# Substitutions in a nanobody directed at an Actinomycetota antibiotic biosynthesis monooxygenase

Target sequence: MLVVTRYVVPAEEADDFSGLAAAALEALTARPGCTAGWVGRAVDDATLWTLTTTWTNVGAYRRALSAYDVKVRAVPLMYRAVDEATAYEPIVTWSPGSGTQNHEPARSVDADAAHPGE

Starting nanobody (VHH) sequence: QVQLQESGGGLVQPGGSLRLSCAASGFVFSLDALYWVRQAPGEGREWVSVIFASDGYTYYADSVKGRFTIARDNVKNTLYLLMDSLKSDDTAVYYCAASEHLVFVFREVEHWGQGTQVTVSS

Folding the sequences together gives this model.
């Protein structure tokens, strides 16, 4: 599961936003089932930022959003996101260790296995 | 089927107060994220406030923080928005919304009310 939120941030707010985004990332990546995360800024447009996280499944992500630390530190930032699709099922993935992987659509495995991150 | 119906909108002078209500009917037990969303004329939608049914945690947009209060009554399955110190910028259609899990995009909201108009003018 890949989650990408995009933000348009005025240049004068960049330092404050960077601090808030780092705190949001810390809260999210501390949750069970988070597998990676980063805060990015567009190379060619310093007003465009992303907060990206990956999760073992959609249920792990949804449970993370219910955690108190995430509600306090991440959710307020994430409501500033551009209104566009944010949650993506992986279709094809690659890593140096595992190579290319093809995945079945999550429609057949959604509703979060009872215990994500187990 | 879940149905949401807002009430309590109207015309009010700047500095005034309103209480919006959202009555929920149908199977509502799984809906943990409860929202107020507004849309001003000619503008996109804006998240106003969220309350979690499970623990009562609340979120407010910066534009309304300190002036608006979200609350719910579990017995009546009713969501409220108490609006104080209203400004002309608060003029909008206000929607009640709900989902099983928190979402950040309007297209992922599972249930919408029909909306109630709030107009703040001198």
């Amino acid at each position: 599961m890949l989650v990408v939120t995009r933000y348009v941030v005025p240049a004068e707010e960049a330092d404050d936003f960077s601090g808030l985004a780092a705190a949001a990332l810390e809260a999210l990546t501390a949750r069970p089932g988070c597998t990676a995360g980063w805060v990015g800024r567009a190379v060619d447009d310093a007003t465009l930022w992303t907060l990206t996280t990956t999760w073992t499944n959609v249920g792990a992500y949804r449970r993370a959003l219910s955690a108190y630390d995430v509600k306090v530190r991440a959710v307020p930032l994430m409501y500033r996101a551009v209104d566009e699709a944010t949650a993506y099922e992986p279709i094809v993935t690659w890593s140096p260790g595992s190579g290319t992987q093809n995945h079945e659509p999550a429609r057949s495995v959604d509703a979060d296995a009872a215990h994500p991150g187990e | 089927q879940v149905q949401l119906q807002e009430s309590g909108g109207g015309l009010v002078q700047p500095g005034g107060s309103l209480r919006l209500s959202c009555a929920a009917s149908g199977f509502v037990f799984s809906l943990d994220a409860l929202y107020w969303v507004r849309q001003a004329p000619g503008e996109g939608r804006e998240w106003v406030s969220v309350i979690f049914a499970s623990d009562g945690y609340t979120y407010y947009a910066d534009s309304v923080k300190g002036r608006f209060t979200i609350a719910r009554d579990n017995v009546k399955n009713t969501l409220y928005l108490l609006m104080d110190s209203l400004k002309s910028d608060d003029t909008a259609v206000y929607y009640c919304a709900a989902s099983e899990h928190l979402v950040f995009v309007f297209r992922e909201v599972e249930h919408w009310g029909q909306g109630t108009q709030v107009t703040v003018s001198s």

The site on the monooxygenase comprises a helical surface, spanning Tyr61 to Tyr79, and the following loop, which carries the acidic Asp83 and Glu84. In the starting nanobody, CDR2 lies against the helical surface around target Lys71 and Tyr79, while CDR3 reaches both regions.

Numbering is sequential along each chain rather than by an antibody scheme, and residues belong to the binder unless marked as the target's. All structures and binding effects are computed, not measured. Each design is built on and compared with the reference, the best design up to that point.

## 1. Tyr57Phe+Arg107Ser

For the Tyr57Phe+Arg107Ser variant, predicted binding is about unchanged, and the starting design remains the reference. In CDR2, Phe57 still rests on target Tyr68, Lys71 and Val72 but lacks the hydroxyl that bonds to the target Lys71 backbone. In CDR3, Ser107 gives up arginine's contact with target Glu84 and only grazes target Asp83. The backbone hydrogen bond from Val103 to target Tyr79 also disappears.

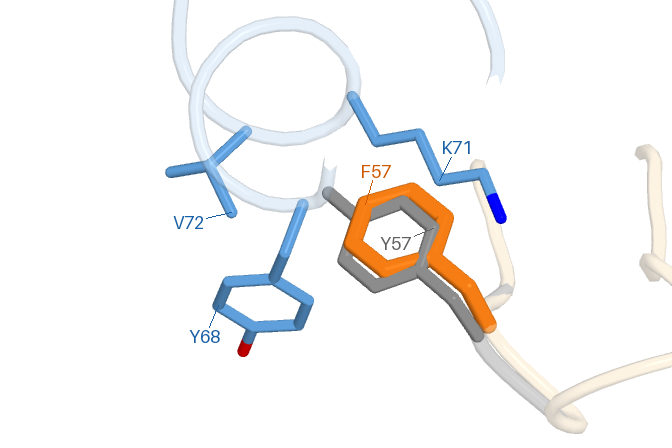
Tyr57Phe beside target Tyr68, Lys71 and Val72, with the old side chain gray, the new one orange and target residues blue. Each close-up shows one of several predicted models, with close polar atoms joined by dashes; the text goes by what most predictions agree on, which may be fewer bonds.

## 2. Tyr57Phe+Val105Ile

Modelled binding strength for Tyr57Phe+Val105Ile seems level with the reference, which is retained. Phe57 again keeps its packing and loses its hydrogen bond. In CDR3, Ile105 preserves valine's contact with target Asp83 and extends to target Glu84, without evident benefit.

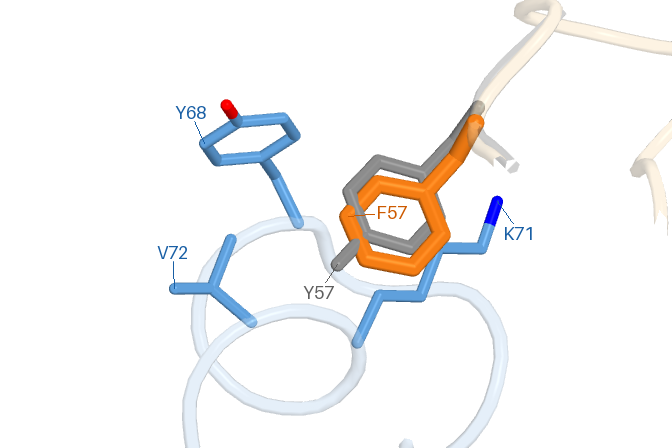
Tyr57Phe with target Tyr68, Lys71 and Val72.

## 3. Phe104Asn

Carrying Phe104Asn, the binder is predicted to interact far more weakly than the reference, and the substitution is dropped. Phe104 of CDR3 sits among target Leu65, Val75, Met78 and Tyr79, whereas the variant cannot be placed reliably. A small polar amide probably cannot replace the ring on this hydrophobic patch.

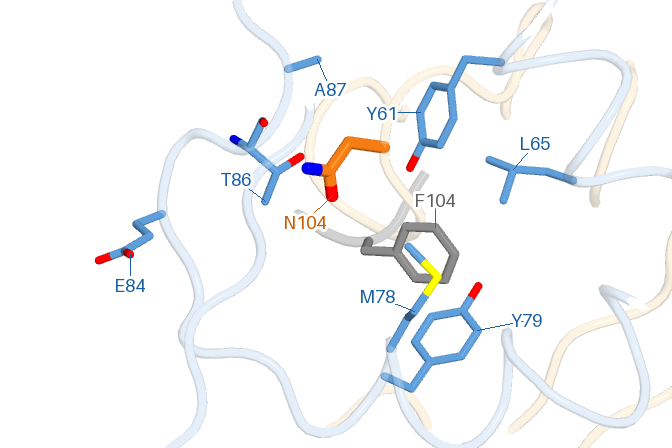
Phe104Asn overlaid on the reference pose, near target Leu65, Met78 and Tyr79.

## 4. Asp55Leu+Phe106Lys

The computed binding outlook for Asp55Leu+Phe106Lys is strongly negative, so neither substitution is kept. In the reference, Asp55 of CDR2 forms a salt bridge with target Lys71, and Phe106 of CDR3 meets target Asp83 through packing and a backbone hydrogen bond. The variant has no dependable binding geometry. Losing the charge pair is a plausible cause, but the two effects cannot be separated.

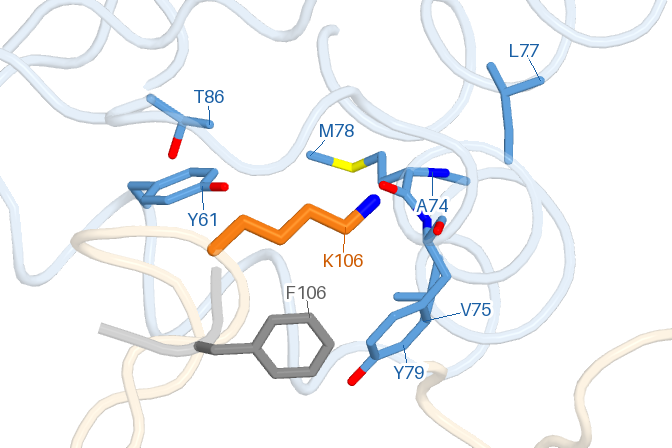
Phe106Lys overlaid on the reference pose, with target Tyr61, Val75, Met78 and Tyr79.

## 5. Tyr57Phe

With Tyr57Phe alone, binding is expected to stay about the same, and the reference keeps tyrosine. The ring holds its contacts without the bond to the target Lys71 backbone, suggesting that the hydroxyl is dispensable. Elsewhere, Val105 reaches target Thr86 and Arg107 gains a backbone hydrogen bond to target Asp83.

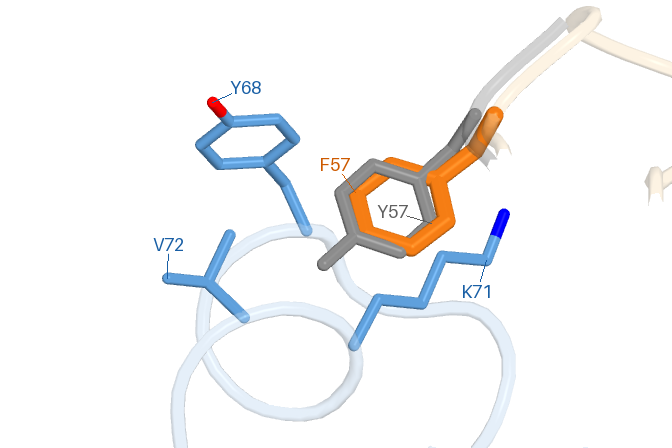
Tyr57Phe against target Tyr68, Lys71 and Val72.

## 6. Leu102Glu

Predicted binding strength for Leu102Glu is higher, and this design becomes the reference. Leucine at this CDR3 position touches target Leu65, Val75 and Tyr79. Glutamate keeps the target Val75 contact and accepts a hydrogen bond from target Tyr79, which may explain the gain.

Neighbouring shifts could also contribute. Tyr35 meets target Tyr79, Val105 meets target Thr86, and the Arg107 backbone bonds to target Asp83, although Val103 loses its bond to target Tyr79.

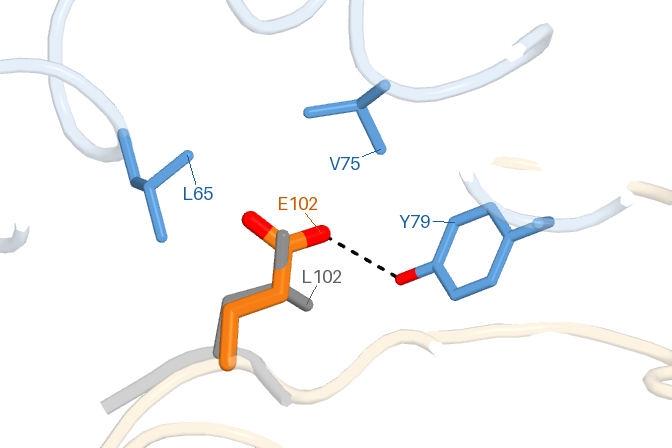
Leu102Glu with target Leu65, Val75 and Tyr79.

## 7. Glu102Tyr

Carrying Glu102Tyr, the binder forms a weaker modelled interaction than the reference, so Glu102 stays. Tyrosine touches target Val75 but makes no hydrogen bond to target Tyr79. Its bulk appears to shift the interface: Tyr35 and Val50 lose their packing against target Tyr79, and Tyr57 loses its bond to target Lys71. New polar contacts, from Asp32 and Ser54 to target Lys71 and from Ser49 to target Tyr79, seem not to compensate.

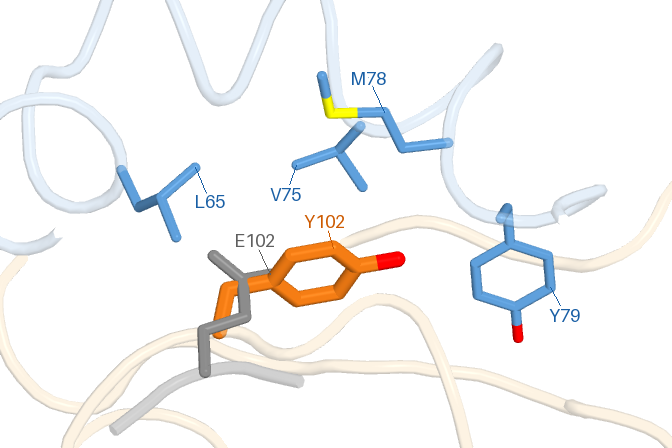
Glu102Tyr with target Leu65, Val75, Met78 and Tyr79.

## 8. Phe104Leu+Phe106Val

The predicted outlook for Phe104Leu+Phe106Val is negative, and the pair is set aside. Leu104 retains target Met78 but trades target Leu65, Val75 and Tyr79 for target Thr5 and Thr86. Val106 scarcely reaches target Asp83 and loses the backbone bond to it. Poorer coverage of the hydrophobic patch would agree with design 3, though either substitution may be responsible.

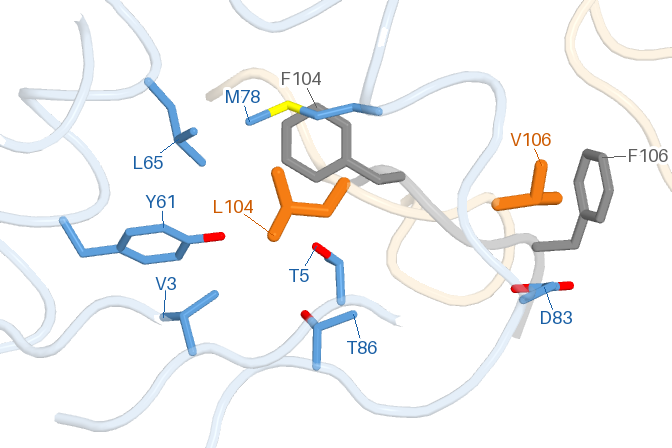
Phe104Leu+Phe106Val with target Thr5, Leu65, Met78, Asp83 and Thr86.

## 9. Val105Leu

For the Val105Leu variant, computed binding deteriorates sharply, and the reference stands. Val105 lies against target Asp83 and Thr86, but with leucine no convincing complex emerges. Because isoleucine is tolerated in design 2, shape seems more important than size. Branching at the β-carbon, which leucine lacks, may favor an extended backbone beside the target loop.

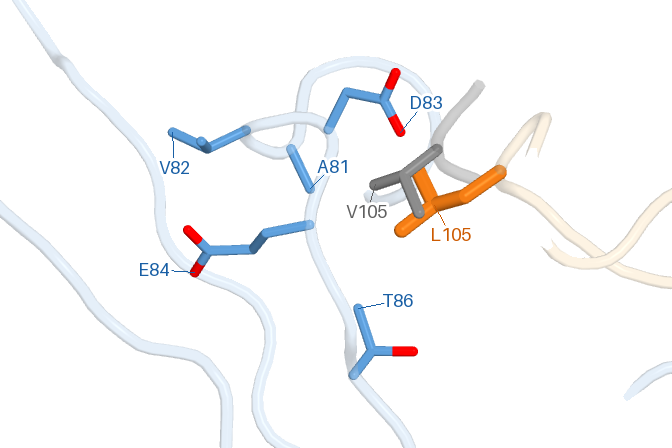
Val105Leu with target Ala81, Val82, Asp83, Glu84 and Thr86.

## 10. Glu102Leu+Phe106Pro

Binding strength for Glu102Leu+Phe106Pro is predicted to be about level with the reference, and the pair is not adopted. Leu102 touches target Leu65 in place of glutamate's contacts with target Val75 and Tyr79. Pro106 stays against target Asp83 without the backbone hydrogen bond. Since the first substitution reverses design 6, opposing effects may be cancelling.

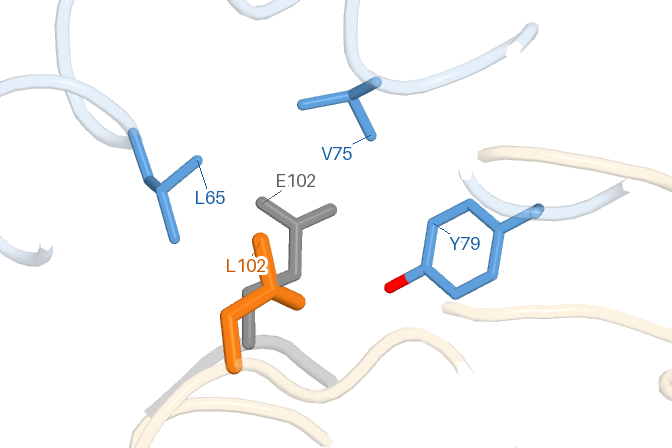
Glu102Leu with target Leu65, Val75 and Tyr79.

## 11. Tyr59Phe

Carrying Tyr59Phe, the binder forms a modelled interaction that roughly matches that of the reference, which keeps Tyr59. Either ring at this CDR2 position lies on target Pro76 and Tyr79, so the hydroxyl appears to add little.

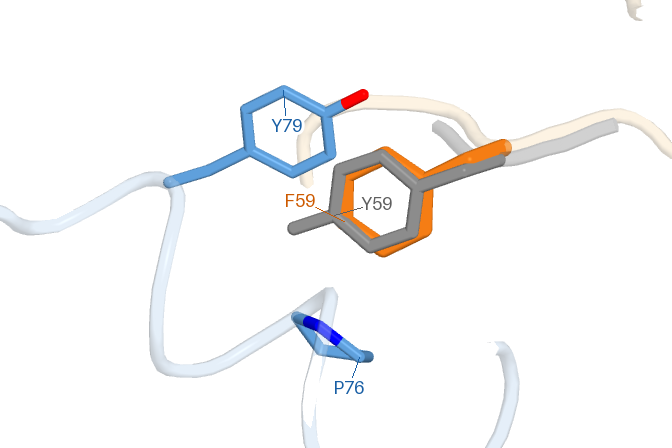
Tyr59Phe with target Pro76 and Tyr79.

## 12. Phe52Tyr+His101Glu

The computed outlook for Phe52Tyr+His101Glu is negative, and neither substitution goes forward. Tyr52 in CDR2 keeps the contact with target Lys71 and adds a hydrogen bond to target Tyr79. Glu101 in CDR3 touches target Arg62, as histidine does, and adds a salt bridge. These gains do not explain the decline, which might reflect desolvation costs or the lost contact between Glu102 and target Val75.

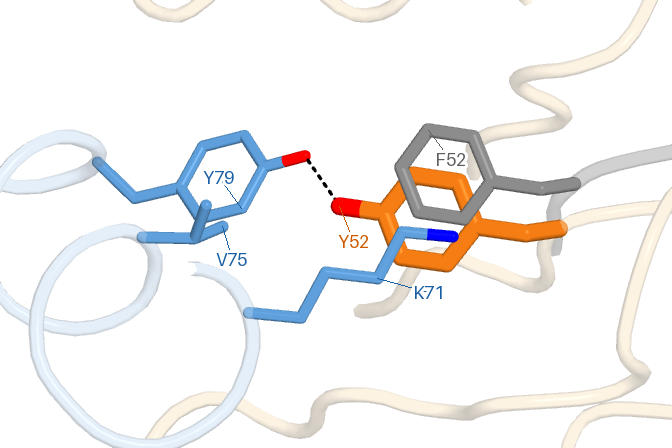
Phe52Tyr with target Lys71, Val75 and Tyr79.

## 13. Glu100Asn

For the Glu100Asn variant, predicted binding is essentially unaltered, and the reference is retained. Neither side chain at this CDR3 position engages the target consistently, which probably explains why removing the charge matters little.

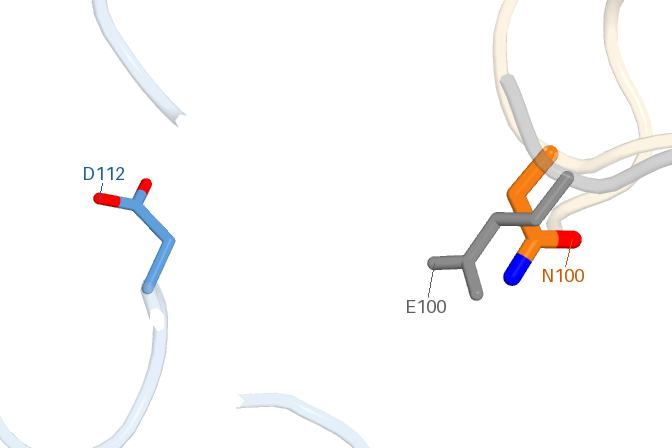
Glu100Asn with target Asp112.

## 14. Phe104Tyr

Modelled binding strength for Phe104Tyr is far lower than for the reference, so phenylalanine stays. Tyr104 still touches target Leu65, Met78 and Tyr79, but both it and Glu102 lose contact with target Val75. The only addition is a hydroxyl, suggesting that the patch is too tight or too nonpolar to accept one.

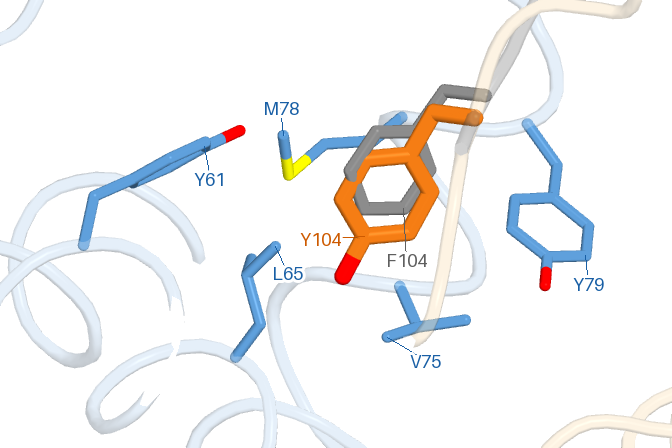
Phe104Tyr with target Tyr61, Leu65, Val75, Met78 and Tyr79.

## 15. Tyr59Lys+Arg107Ser

Carrying Tyr59Lys+Arg107Ser, the binder is expected to interact far more weakly than the reference, and the pair is discarded. In the reference, Tyr59 covers target Pro76 and Tyr79, while Arg107 runs along target Asp83, Glu84 and Ala85. The variant's position on the target is uncertain. Tolerance of Arg107Ser in design 1 points toward the loss of the ring at position 59, although that comparison involves a different background.

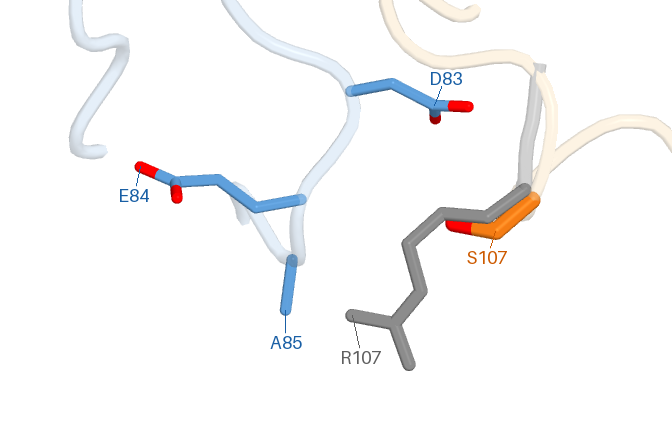
Arg107Ser overlaid on the reference pose, with target Asp83, Glu84 and Ala85.

## 16. Phe106Pro

The predicted outlook for Phe106Pro is positive, making this design, which retains Glu102, the reference. Proline keeps the packing against target Asp83 but forfeits the backbone hydrogen bond. Glu102 gains packing against target Tyr79 and Val105 reaches target Ala81, while Phe52 and Tyr57 shed contacts with the target. Proline's restricted backbone may hold CDR3 in a suitable shape. The result also supports the cancellation proposed for design 10.

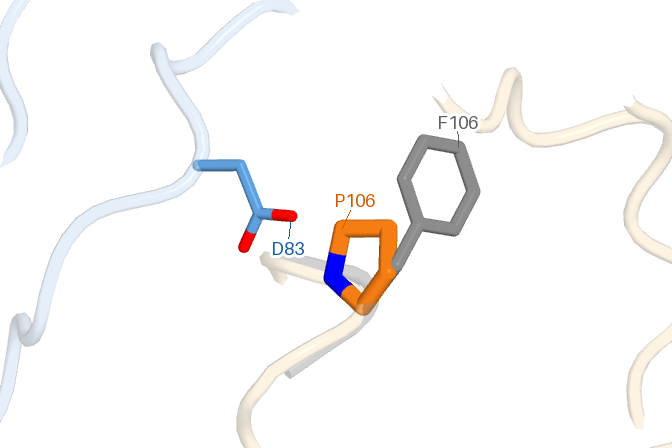
Phe106Pro with target Asp83.

## 17. Glu102Ile+Val105Thr

For the Glu102Ile+Val105Thr variant, computed binding improves, and it becomes the reference. Ile102 exchanges glutamate's contacts with target Tyr79 for nonpolar packing against target Leu65. Thr105 leaves target Ala81 and Thr86, stays on target Asp83, and both touches target Glu84 and hydrogen-bonds to its backbone. Phe52 regains target Lys71, and Val103 recovers its backbone bond to target Tyr79. Threonine combines β-branching with a hydroxyl, which plausibly suits this polar loop, but neither substitution is tested alone.

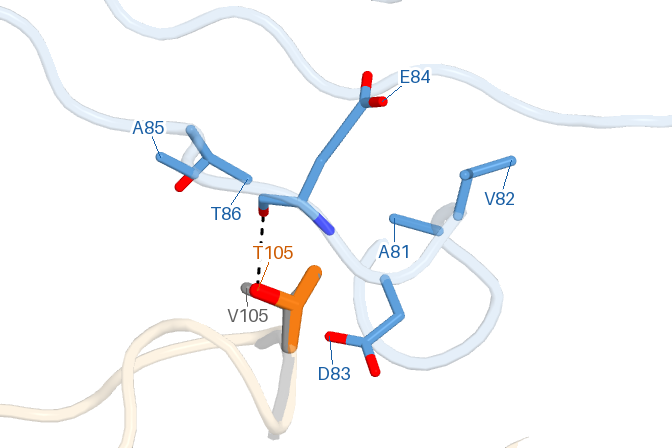
Val105Thr with the target loop from Ala81 to Thr86.

## The resulting design and the target's preferences

Design 17 is the best overall. It differs from the start by Leu102Ile+Val105Thr+Phe106Pro, and its predicted binding is far better.

Final sequence: QVQLQESGGGLVQPGGSLRLSCAASGFVFSLDALYWVRQAPGEGREWVSVIFASDGYTYYADSVKGRFTIARDNVKNTLYLLMDSLKSDDTAVYYCAASEHIVFTPREVEHWGQGTQVTVSS

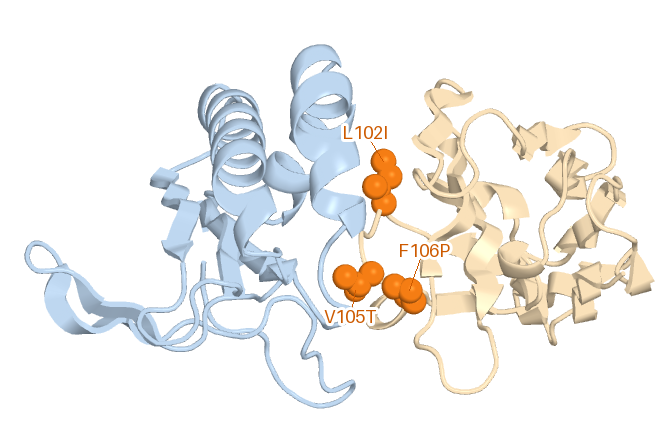
The final complex, with the target pale blue, the binder pale orange and side chains that differ from the start as orange spheres.

In this confidently modelled interface, Trp47, Val50, Tyr59, Val103 and Phe104 surround target Tyr79. Phe52, Asp55 and Tyr57 engage target Lys71, and His101 bonds to target Arg62. Binder residues 105 to 108 follow the acidic loop, where Glu108 bonds to target Thr86 and framework Arg45 forms a salt bridge with target Asp83.

The predictions favor phenylalanine at binder position 104 on the hydrophobic patch, a β-branched residue at 105 and proline at 106. At 102 they favor glutamate, or isoleucine together with Thr105. Either phenylalanine or tyrosine serves at 57 and 59, and paired substitutions tentatively support keeping Asp55 and a ring at 59. The predictions disfavor asparagine or tyrosine at 104, leucine at 105, tyrosine at 102 and, despite its added polar contacts, the combination of Tyr52 with Glu101.